# Reshaping an antibody against a VOC family protein

The surface covered by this antibody combined a stretch of helix, neighboring strands and several loops, with charged side chains interspersed among nonpolar ones. It belonged to a VOC family protein from Nitrososphaerota. All structures and outcomes here were computed, and experiments might show different effects.

Target sequence: MPRISYLDFSAEDPERAVNFYNKVFGWQINKWEGPMEYWEIKTGEANELGIDGGLSKRDRIGQWITPFINVTSADQYTSKIEAGGGRIIQPKTAIPGIGYTLLFKDTESNTIGLFEENKNAK

Starting antibody variable domains: VH: QVQLQESGPGLVKPSETLSLTCTVSGSSLSRYAWHWVRQPPGKGLEGLGVITYSDLAFYNSALMSRVTISKDNSKSQVSLKMSSLTAADTAVYYCARDRGDFGLDVWGQGTTVTVSS VL: DIQMTQSPSSLSASLGDRVTISCSASQGISGELNWYQQKPDGTVKLLIYYASNLESGVPSRFSGSGSGTDYTLTISSLQPEDIATYYCQQSFNYRATFGGGTKLEIK

Co-folded model of the target and the binder:
């Protein structure tokens, strides 16, 4: 079943946000060793109830917190989203070695992401 | 650079079917949605419809029984067909690229269609 | 379909004037409102997207604002090259609709 599994935060000053959430809530936030500037947020242990996330520098308009829904196939949901009244604003895009992302607007103009894990993504 | 060029007949008779083609260069067809928009003489812009990333089409409610939009990725073309033409369909017809949250960022120059006996 | 009402339908202003154009939607569109400039030769160009975001290459004298159903395009100091017709357009859903246009002329 597709579930929200990830919250993507954006921040004007990522280091300031990292420090805030670590101090206030004890989140473990580590800079990602990938091709873009990004921080991975661990909000608890794997067996705890909760949602992990990420953080990046805010660089333009849009939603500053984006929930991501895990799916087995982003392609299968593209037409369902559009037929259901949503709009695709960023089509399926590869994060090499990790998977695919897609951004859409729901019927209320919320920005929502899909994530398809695929270690062969190119 | 991205360029859109509309083409088709300039003069068409009433009751016939209009067939227009938008040829796209410098852009992928499959990574965007594509609109057709027309402008009757002396009037404003009127959206006719869009073909989306997943090849679904959505049409202006007043025209949906007469309008079909399709695309051909191998030819880099987006097509408009409009049946049962009347003089009211005389207009300049534009195609435009839909950039999602960022507006219709590239427009063709428009092609004039006159519907007359 | 969402109705877009644009006012005024025409406007004459002097060089250097501040010009304001209004656009109203028949329902809330959550800021998903774009502005276009159509030159007298028919060329159409995107100015503002998502209510207030300036398209690359557009002069900073252009700005947009608004929320809900009501939106505004402002030209802070009118220039000769701004002679055009201006259109708003909602992108709240795929069935894009346009305002009736505002023809801007210089006195």
């Amino acid at each position: 079943m597709p579930r929200i599994s990830y919250l993507d935060f954006s921040a004007e000053d990522p280091e300031r946000a990292v420090n805030f959430y670590n101090k206030v809530f004890g989140w473990q936030i580590n800079k990602w060793e990938g091709p873009m500037e990004y921080w991975e947020i661990k909000t608890g242990e794997a067996n705890e109830l909760g949602i992990d996330g990420g953080l990046s520098k805010r660089d333009r308009i849009g939603q500053w917190i984006t929930p991501f829904i895990n799916v087995t196939s982003a392609d299968q949901y593209t037409s369902k989203i559009e037929a259901g009244g949503g709009r695709i604003i960023q089509p399926k895009t590869a994060i090499p070695g990790i998977g695919y992302t897609l951004l859409f607007k729901d019927t209320e103009s919320n920005t929502i992401g899909l994530f398809e894990e695929n270690k062969n993504a190119k | 650079q991205v360029q859109l060029q509309e083409s088709g007949p300039g003069l068409v008779k009433p009751s016939e079917t209009l067939s227009l083609t938008c040829t796209v260069s410098g852009s992928s067809l499959s990574r965007y949605a594509w609109h057709w928009v027309r402008q009757p003489p002396g009037k404003g812009l009127e959206g006719l419809g869009v073909i989306t990333y997943s090849d679904l089409a959505f049409y202006n409610s007043a025209l949906m029984s007469r309008v079909t939009i399709s695309k051909d990725n191998s030819k880099s073309q987006v097509s408009l067909k409009m049946s049962s033409l009347t003089a009211a369909d005389t207009a300049v017809y534009y195609c435009a690229r839909d950039r999602g949250d960022f507006g219709l960022d590239v427009w063709g120059q428009g092609t004039t269609v006159t519907v007359s006996s | 379909d969402i109705q877009m009402t644009q006012s005024p339908s025409s406007l004459s202003a002097s060089l250097g004037d501040r010009v304001t154009i209004s656009c109203s939607a028949s329902q809330g569109i959550s800021g998903e409102l774009n502005w276009y400039q159509q030159k007298p030769d028919g060329t159409v160009k995107l100015l503002i997207y998502y209510a207030s975001n300036l398209e690359s290459g557009v002069p900073s004298r252009f700005s947009g604002s608004g929320s809900g159903t009501d939106y505004t395009l402002t030209i802070s100091s009118l220039q000769p090259e701004d002679i055009a017709t201006y259109y708003c357009q909602q992108s709240f859903n795929y069935r894009a609709t346009f305002g009736g246009g505002t023809k801007l002329e210089i006195k």

Numbering ran sequentially along each chain. Antibody residues are marked heavy or light, and unmarked residues are the target's. The heavy chain met the helix around Glu82 and the stretch from Ile88 to Thr93, while the light chain reached Ile61, Glu82, Arg87, Lys105 and Ser109. Each variant was made from, and compared with, the best design so far, called the incumbent.

## Light tyrosine 50 to tryptophan

Light Tyr50 rested against Ile61 and hydrogen-bonded to Lys105. Its replacement was expected to leave the complex about as strong, and the incumbent stayed. Tryptophan lay against Arg60 and Gly62 instead, perhaps compensating for the lost bond with its broader ring.

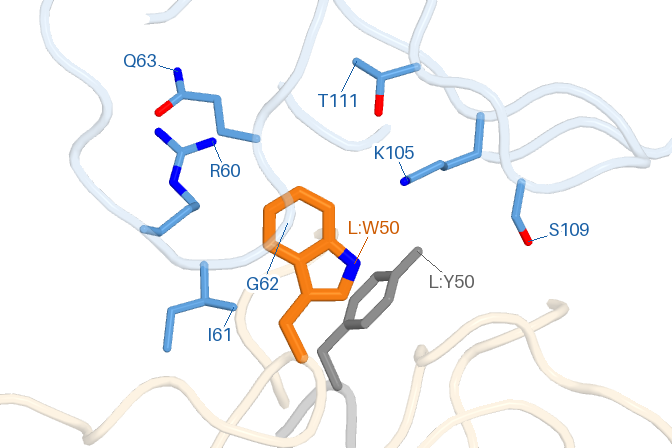
Light tyrosine 50 to tryptophan near Arg60, Ile61, Gly62 and Lys105, with the old side chain gray, the new one orange and target residues blue. The close-ups each come from a single predicted structure, whose polar contacts are dashed; some don't hold up in repeat predictions, and the text doesn't count them.

## Heavy aspartate 101 to serine

Heavy Asp101 touched Ile89 and formed a salt bridge with Lys105. Following the replacement, predicted binding was about the same, so aspartate remained. Serine hydrogen-bonded to Arg87, while light Glu32 paired with Lys105, possibly covering for the missing charge.

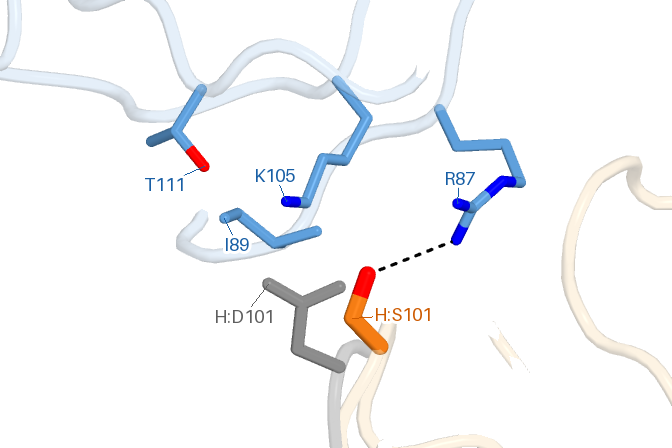
Heavy aspartate 101 to serine beside Arg87, Ile89 and Lys105.

## Heavy arginine 31 to proline, phenylalanine 58 to arginine and phenylalanine 102 to tyrosine

Heavy Arg31 lay against Pro91 and hydrogen-bonded to Thr93 and the Lys92 backbone. Heavy Phe58 only grazed Glu82, as heavy Phe102 did Arg60. The combination seemed to hurt predicted binding and was dropped. Heavy Arg58 and Tyr102 bonded to the backbones of Glu82 and Ile61, respectively, but proline lacked arginine's hydrogen bonds. That loss may have outweighed the gains, although no replacement was isolated.

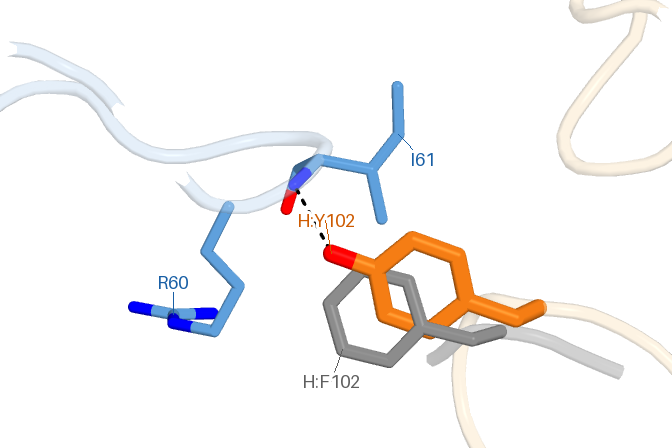
Heavy phenylalanine 102 to tyrosine beside Arg60 and Ile61.

## Light tyrosine 49 to leucine

Light Tyr49, a framework residue, leaned on Ile61. In the model, leucine brought no real change from the incumbent and was not kept. It scarcely reached Ile61, and light Glu32 displaced heavy Asp101 and light Tyr50 as the partner of Lys105. The ring's contact appeared dispensable.

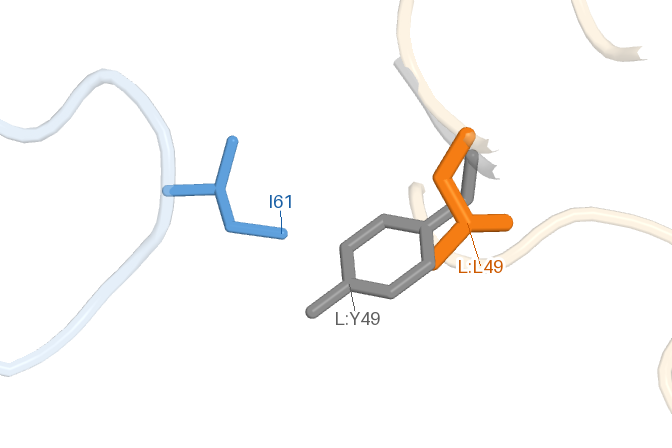
Light tyrosine 49 to leucine beside Ile61.

## Heavy tyrosine 53 to valine

Heavy Tyr53 covered Ile88 and Pro91 and hydrogen-bonded to the Ile88 backbone. The valine variant showed better predicted binding and became the incumbent. Valine kept only the nonpolar contact with Ile88, but neighboring heavy Ser54 gained contact with Thr78 and a backbone hydrogen bond to Glu82. The smaller side chain probably let the loop settle against the helix.

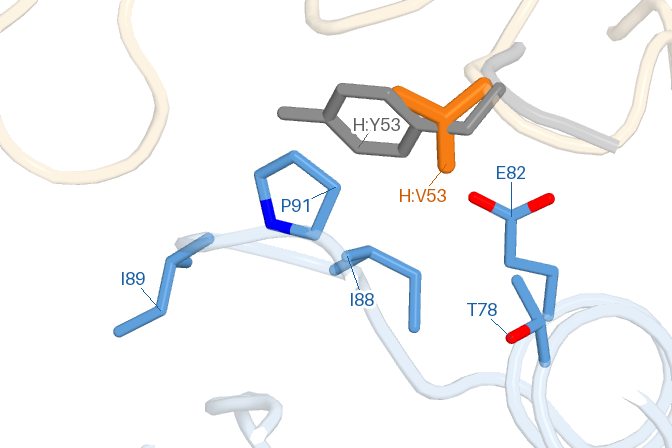
Heavy tyrosine 53 to valine among Thr78, Glu82, Ile88 and Pro91.

## Heavy phenylalanine 102 to glutamate

Heavy Phe102 now rested against Arg60. If tested, glutamate was expected to come out ahead, and this variant became the incumbent. The carboxylate formed a salt bridge with Arg60, presumably suiting the positive side chain better than an uncharged ring had.

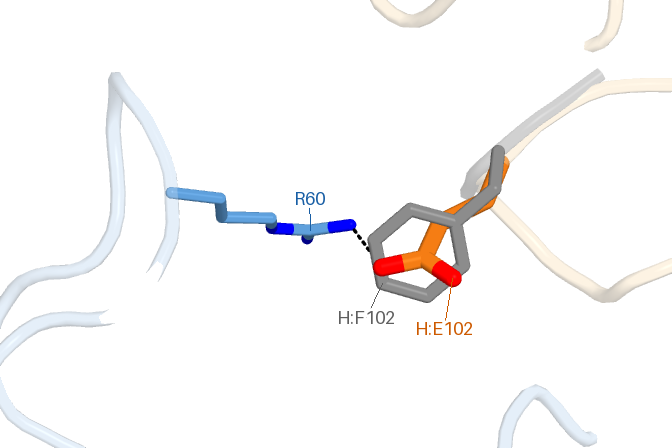
Heavy phenylalanine 102 to glutamate beside Arg60.

## Heavy serine 54 to aspartate

Heavy Ser54 nestled against Thr78 and Ser79, bonding to Glu82 through both side chain and backbone. Aspartate was expected to weaken the complex greatly and was rejected. The variant could not be placed reliably, so its contacts were unknown. Crowding was a plausible cause, perhaps compounded by repulsion from Glu82.

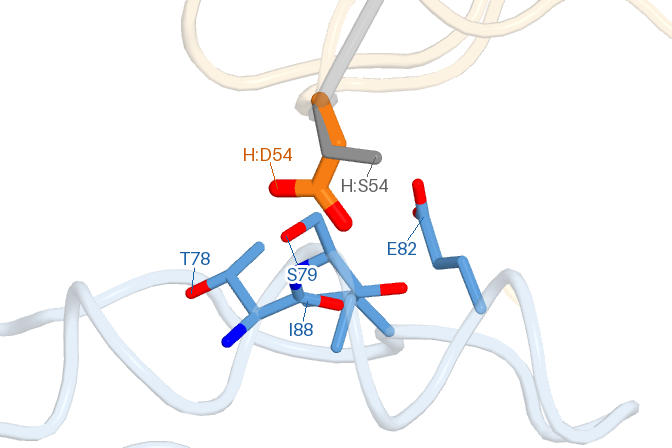
Heavy serine 54 to aspartate, laid onto the earlier design's pose near Thr78, Ser79 and Glu82.

## Heavy serine 54 to glutamine

The same serine, lying against the helix at Glu82, was replaced with a longer, neutral residue. Following this change, the target was predicted to be bound far worse, and serine stayed. Again no dependable arrangement emerged. Since glutamine carried no charge, bulk seemed the likelier shared problem.

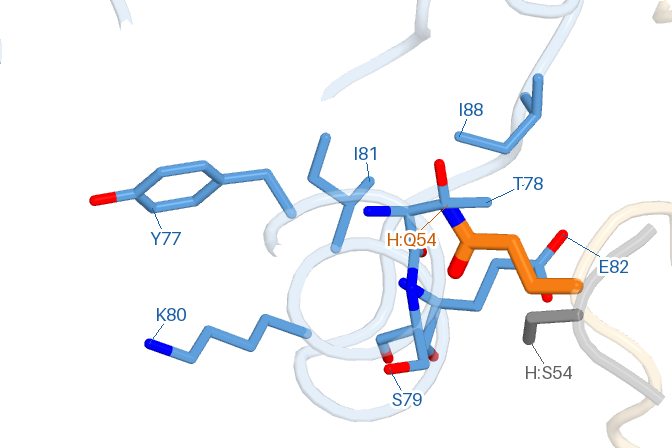
Heavy serine 54 to glutamine, laid onto the earlier design's pose near Thr78, Ser79 and Glu82.

## Heavy arginine 31 to proline, light phenylalanine 92 to isoleucine and light tyrosine 94 to histidine

Heavy Arg31 spanned Pro91 to Thr93, and light Phe92 touched Ser109 and bonded through its backbone to Arg87. Light Tyr94 lay against Glu82 and Arg87, hydrogen-bonding to Glu82 and the Ile88 backbone. The set appeared to harm modelled binding and was discarded. Proline retained only Pro91, isoleucine lost Ser109, and histidine bonded instead to the Glu82 and Gly86 backbones. Any of these shifts could have contributed.

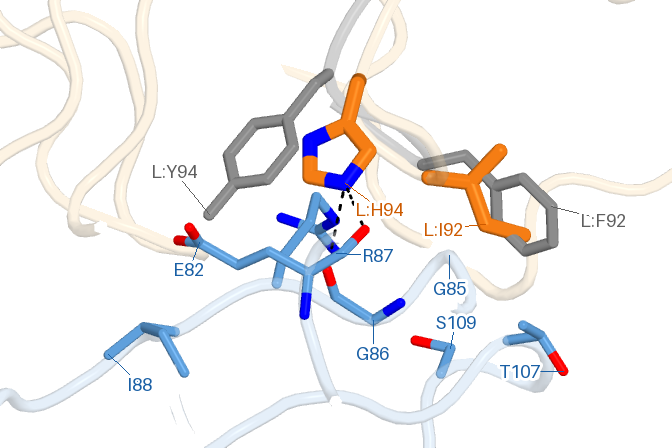
Light tyrosine 94 to histidine and phenylalanine 92 to isoleucine near Glu82, Gly86, Arg87 and Ser109.

## Heavy serine 54 to glycine, light asparagine 53 to glutamate and light phenylalanine 92 to tyrosine

Heavy Ser54 met the helix, light Asn53 touched Ile61 and bonded to its backbone, and light Phe92 contacted Arg87 and Ser109. Computed binding amounted to no change from the incumbent, which stayed. Glycine preserved the backbone bond to Glu82, glutamate still touched Ile61, and tyrosine bonded to the Thr107 backbone. Tolerance of glycine fitted a size limit at heavy position 54, though the other replacements could have masked a cost.

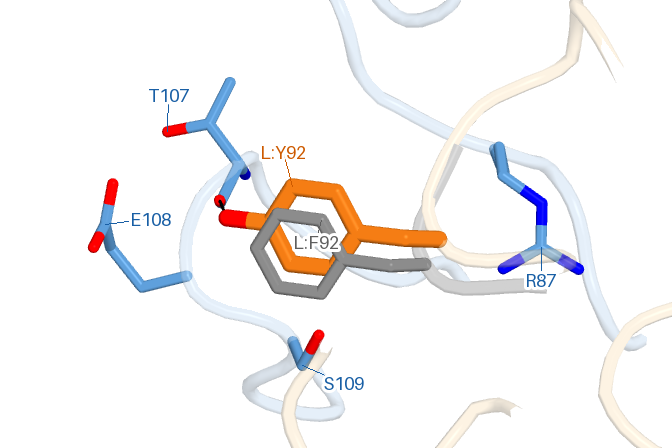
Light phenylalanine 92 to tyrosine near Arg87, Thr107 and Ser109.

## Heavy aspartate 101 to tyrosine

Heavy Asp101 now formed salt bridges with Arg60 and Lys105 and touched Ile89. The tyrosine variant showed poorer predicted binding and was set aside. It lay against Arg60 and Ile89 and bonded to the Ile61 and Ile89 backbones, but the salt bridges vanished, as did bonds from heavy Arg31 to Thr93 and light Phe92 to Arg87. Since serine had been tolerated earlier, bulk may have mattered alongside charge.

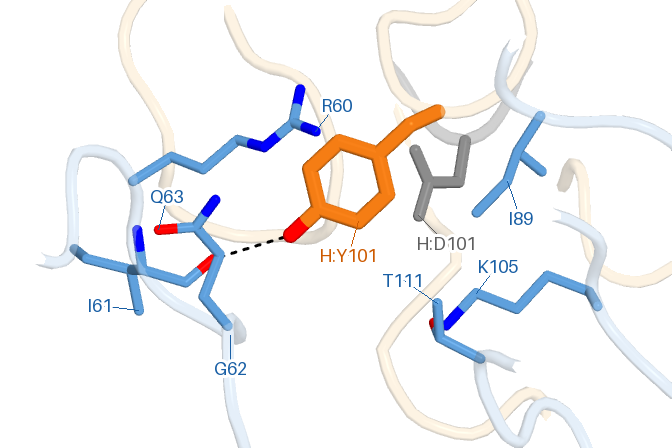
Heavy aspartate 101 to tyrosine among Arg60, Ile61, Ile89 and Lys105.

## Heavy arginine 31 to glutamine, heavy glycine 100 to serine and light serine 91 to arginine

Heavy Arg31 bonded to Lys92 and Thr93, heavy Gly100 skimmed Arg87 through Ile89, and the light Ser91 backbone bonded to Arg87. The variant was expected to fall far behind in a test and was dropped. Serine gained a bond to the Ile89 backbone, but glutamine merely brushed Pro91, and heavy Asp101 lost Lys105. Light Arg91 kept the backbone bond while placing positive charge near Arg87. Repulsion and lost contacts may both have contributed.

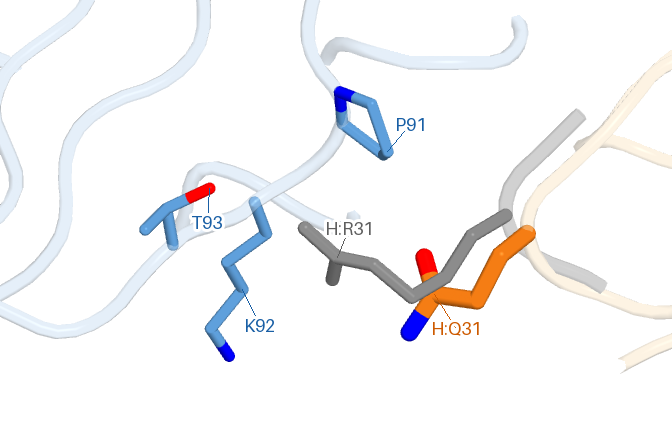
Heavy arginine 31 to glutamine beside Pro91, Lys92 and Thr93.

## Heavy leucine 56 to asparagine

Heavy Leu56 covered Glu82 and Ala83. Asparagine was expected to leave the complex essentially unchanged, so leucine remained. A new hydrogen bond to Glu82 apparently balanced the lost packing and a loosening of heavy Ser54 from the helix.

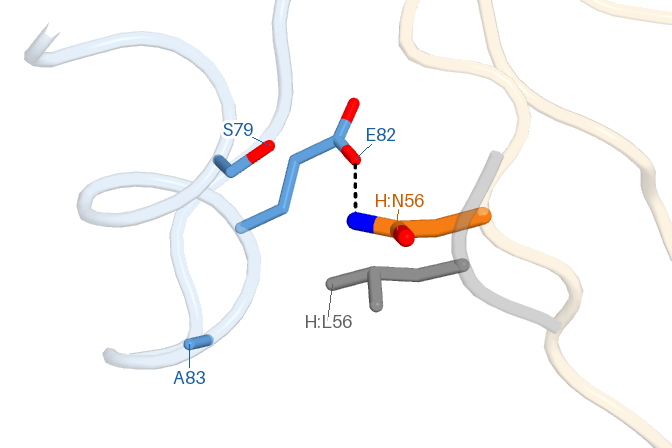
Heavy leucine 56 to asparagine near Ser79, Glu82 and Ala83.

## Heavy arginine 31 to histidine, heavy aspartate 101 to phenylalanine and light asparagine 53 to valine

The original residues bonded to Lys92 and Thr93, to Arg60 and Lys105, and to the Ile61 backbone, respectively. After these replacements, predicted binding was far worse, and the incumbent stayed. Histidine touched Pro91, phenylalanine Arg87 and Ile89, and valine Ile61, but none kept the polar bonds. Packing alone seemed a poor substitute, though individual costs were unresolved.

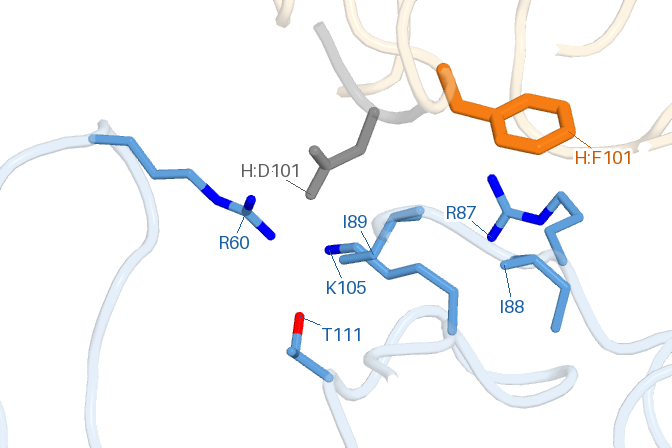
Heavy aspartate 101 to phenylalanine among Arg60, Arg87, Ile89 and Lys105.

## Heavy serine 54 to asparagine

Heavy Ser54 still sat against Thr78 and Ser79, bonded to Glu82. Asparagine seemed to hurt predicted binding severely and was rejected. The model gave no trustworthy placement. Asparagine resembled aspartate without its charge, which again suggested a lack of room.

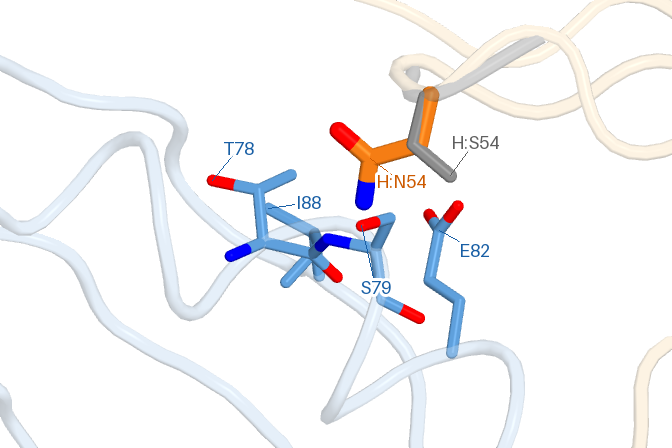
Heavy serine 54 to asparagine, laid onto the earlier design's pose near Thr78, Ser79 and Glu82.

## Light serine 91 to aspartate

Light Ser91 held Arg87 through its backbone. Aspartate registered no appreciable change in the prediction and was not retained. The backbone bond persisted without a new salt bridge, so the added charge apparently went unused. Arg87 also exchanged a bond with light Phe92 for one with heavy Gly100.

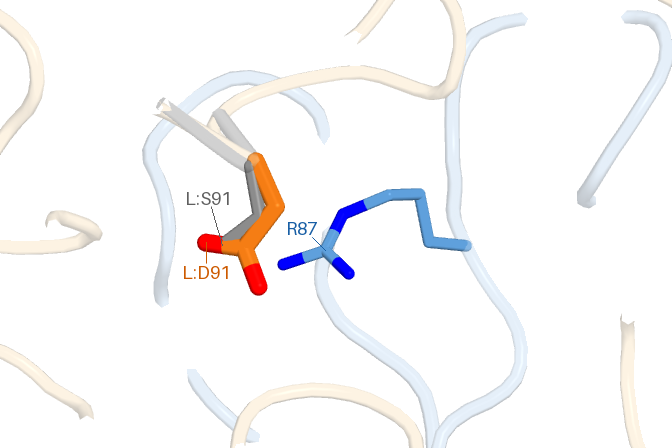
Light serine 91 to aspartate beside Arg87.

## Light glycine 31 to asparagine, glutamate 32 to aspartate and tyrosine 50 to tryptophan

Light Gly31 had no steady contact, light Glu32 formed a salt bridge with Arg87 and hydrogen-bonded to Ser109, and light Tyr50 bonded to Lys105. The variant showed better predicted binding and became the incumbent. Asparagine made no lasting contact, aspartate kept glutamate's polar interactions, and tryptophan lay against Arg60 and Gly62. Heavy Glu102 also gained packing with Arg60. A closer fit there was plausible, but tryptophan alone had made no difference earlier, and no single replacement could be credited.

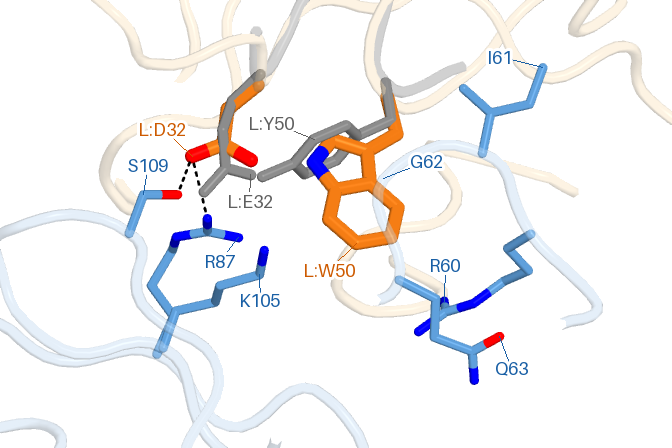
Light tyrosine 50 to tryptophan and glutamate 32 to aspartate near Arg60, Gly62, Arg87 and Ser109.

## The resulting design and the target's preferences

The best design carried heavy Val53 and Glu102 with light Asn31, Asp32 and Trp50. It was predicted to bind far better than the starting antibody, with a confidently modelled interface.

Final sequences: VH: QVQLQESGPGLVKPSETLSLTCTVSGSSLSRYAWHWVRQPPGKGLEGLGVITVSDLAFYNSALMSRVTISKDNSKSQVSLKMSSLTAADTAVYYCARDRGDEGLDVWGQGTTVTVSS VL: DIQMTQSPSSLSASLGDRVTISCSASQGISNDLNWYQQKPDGTVKLLIYWASNLESGVPSRFSGSGSGTDYTLTISSLQPEDIATYYCQQSFNYRATFGGGTKLEIK

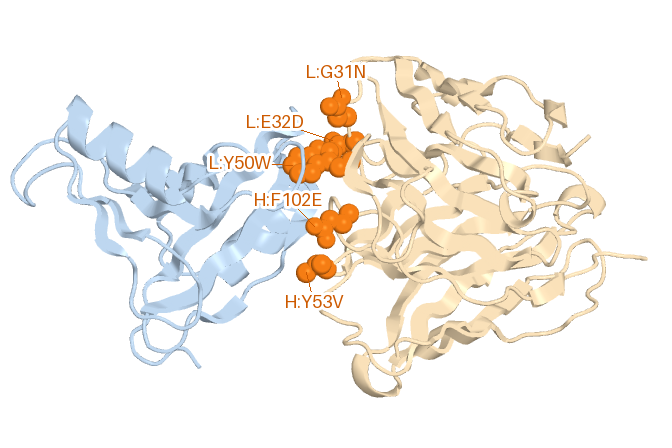
The whole final complex, with the target pale blue, the antibody pale orange and side chains differing from the start as orange spheres.

At the helix, the predictions favored compact side chains: valine at heavy 53 against Ile88, and serine at heavy 54 beside Glu82. Heavy Thr52 and light Tyr94 also hydrogen-bonded to Glu82 in the final model. Across the basic surface, the predictions favored glutamate at heavy 102 facing Arg60, a small residue such as aspartate at heavy 101, and an acid at light 32 facing Arg87. Light Trp50 suited the Arg60 loop in combination, while light 91 and 92 held Arg87 through their backbones.

The predictions argued against side chains larger than serine at heavy 54 and aromatic rings at heavy 101. Less certainly, because these changes came only in groups, they favored keeping heavy Arg31 bonded to Lys92 and Thr93, and keeping positive charge at light 91 away from Arg87.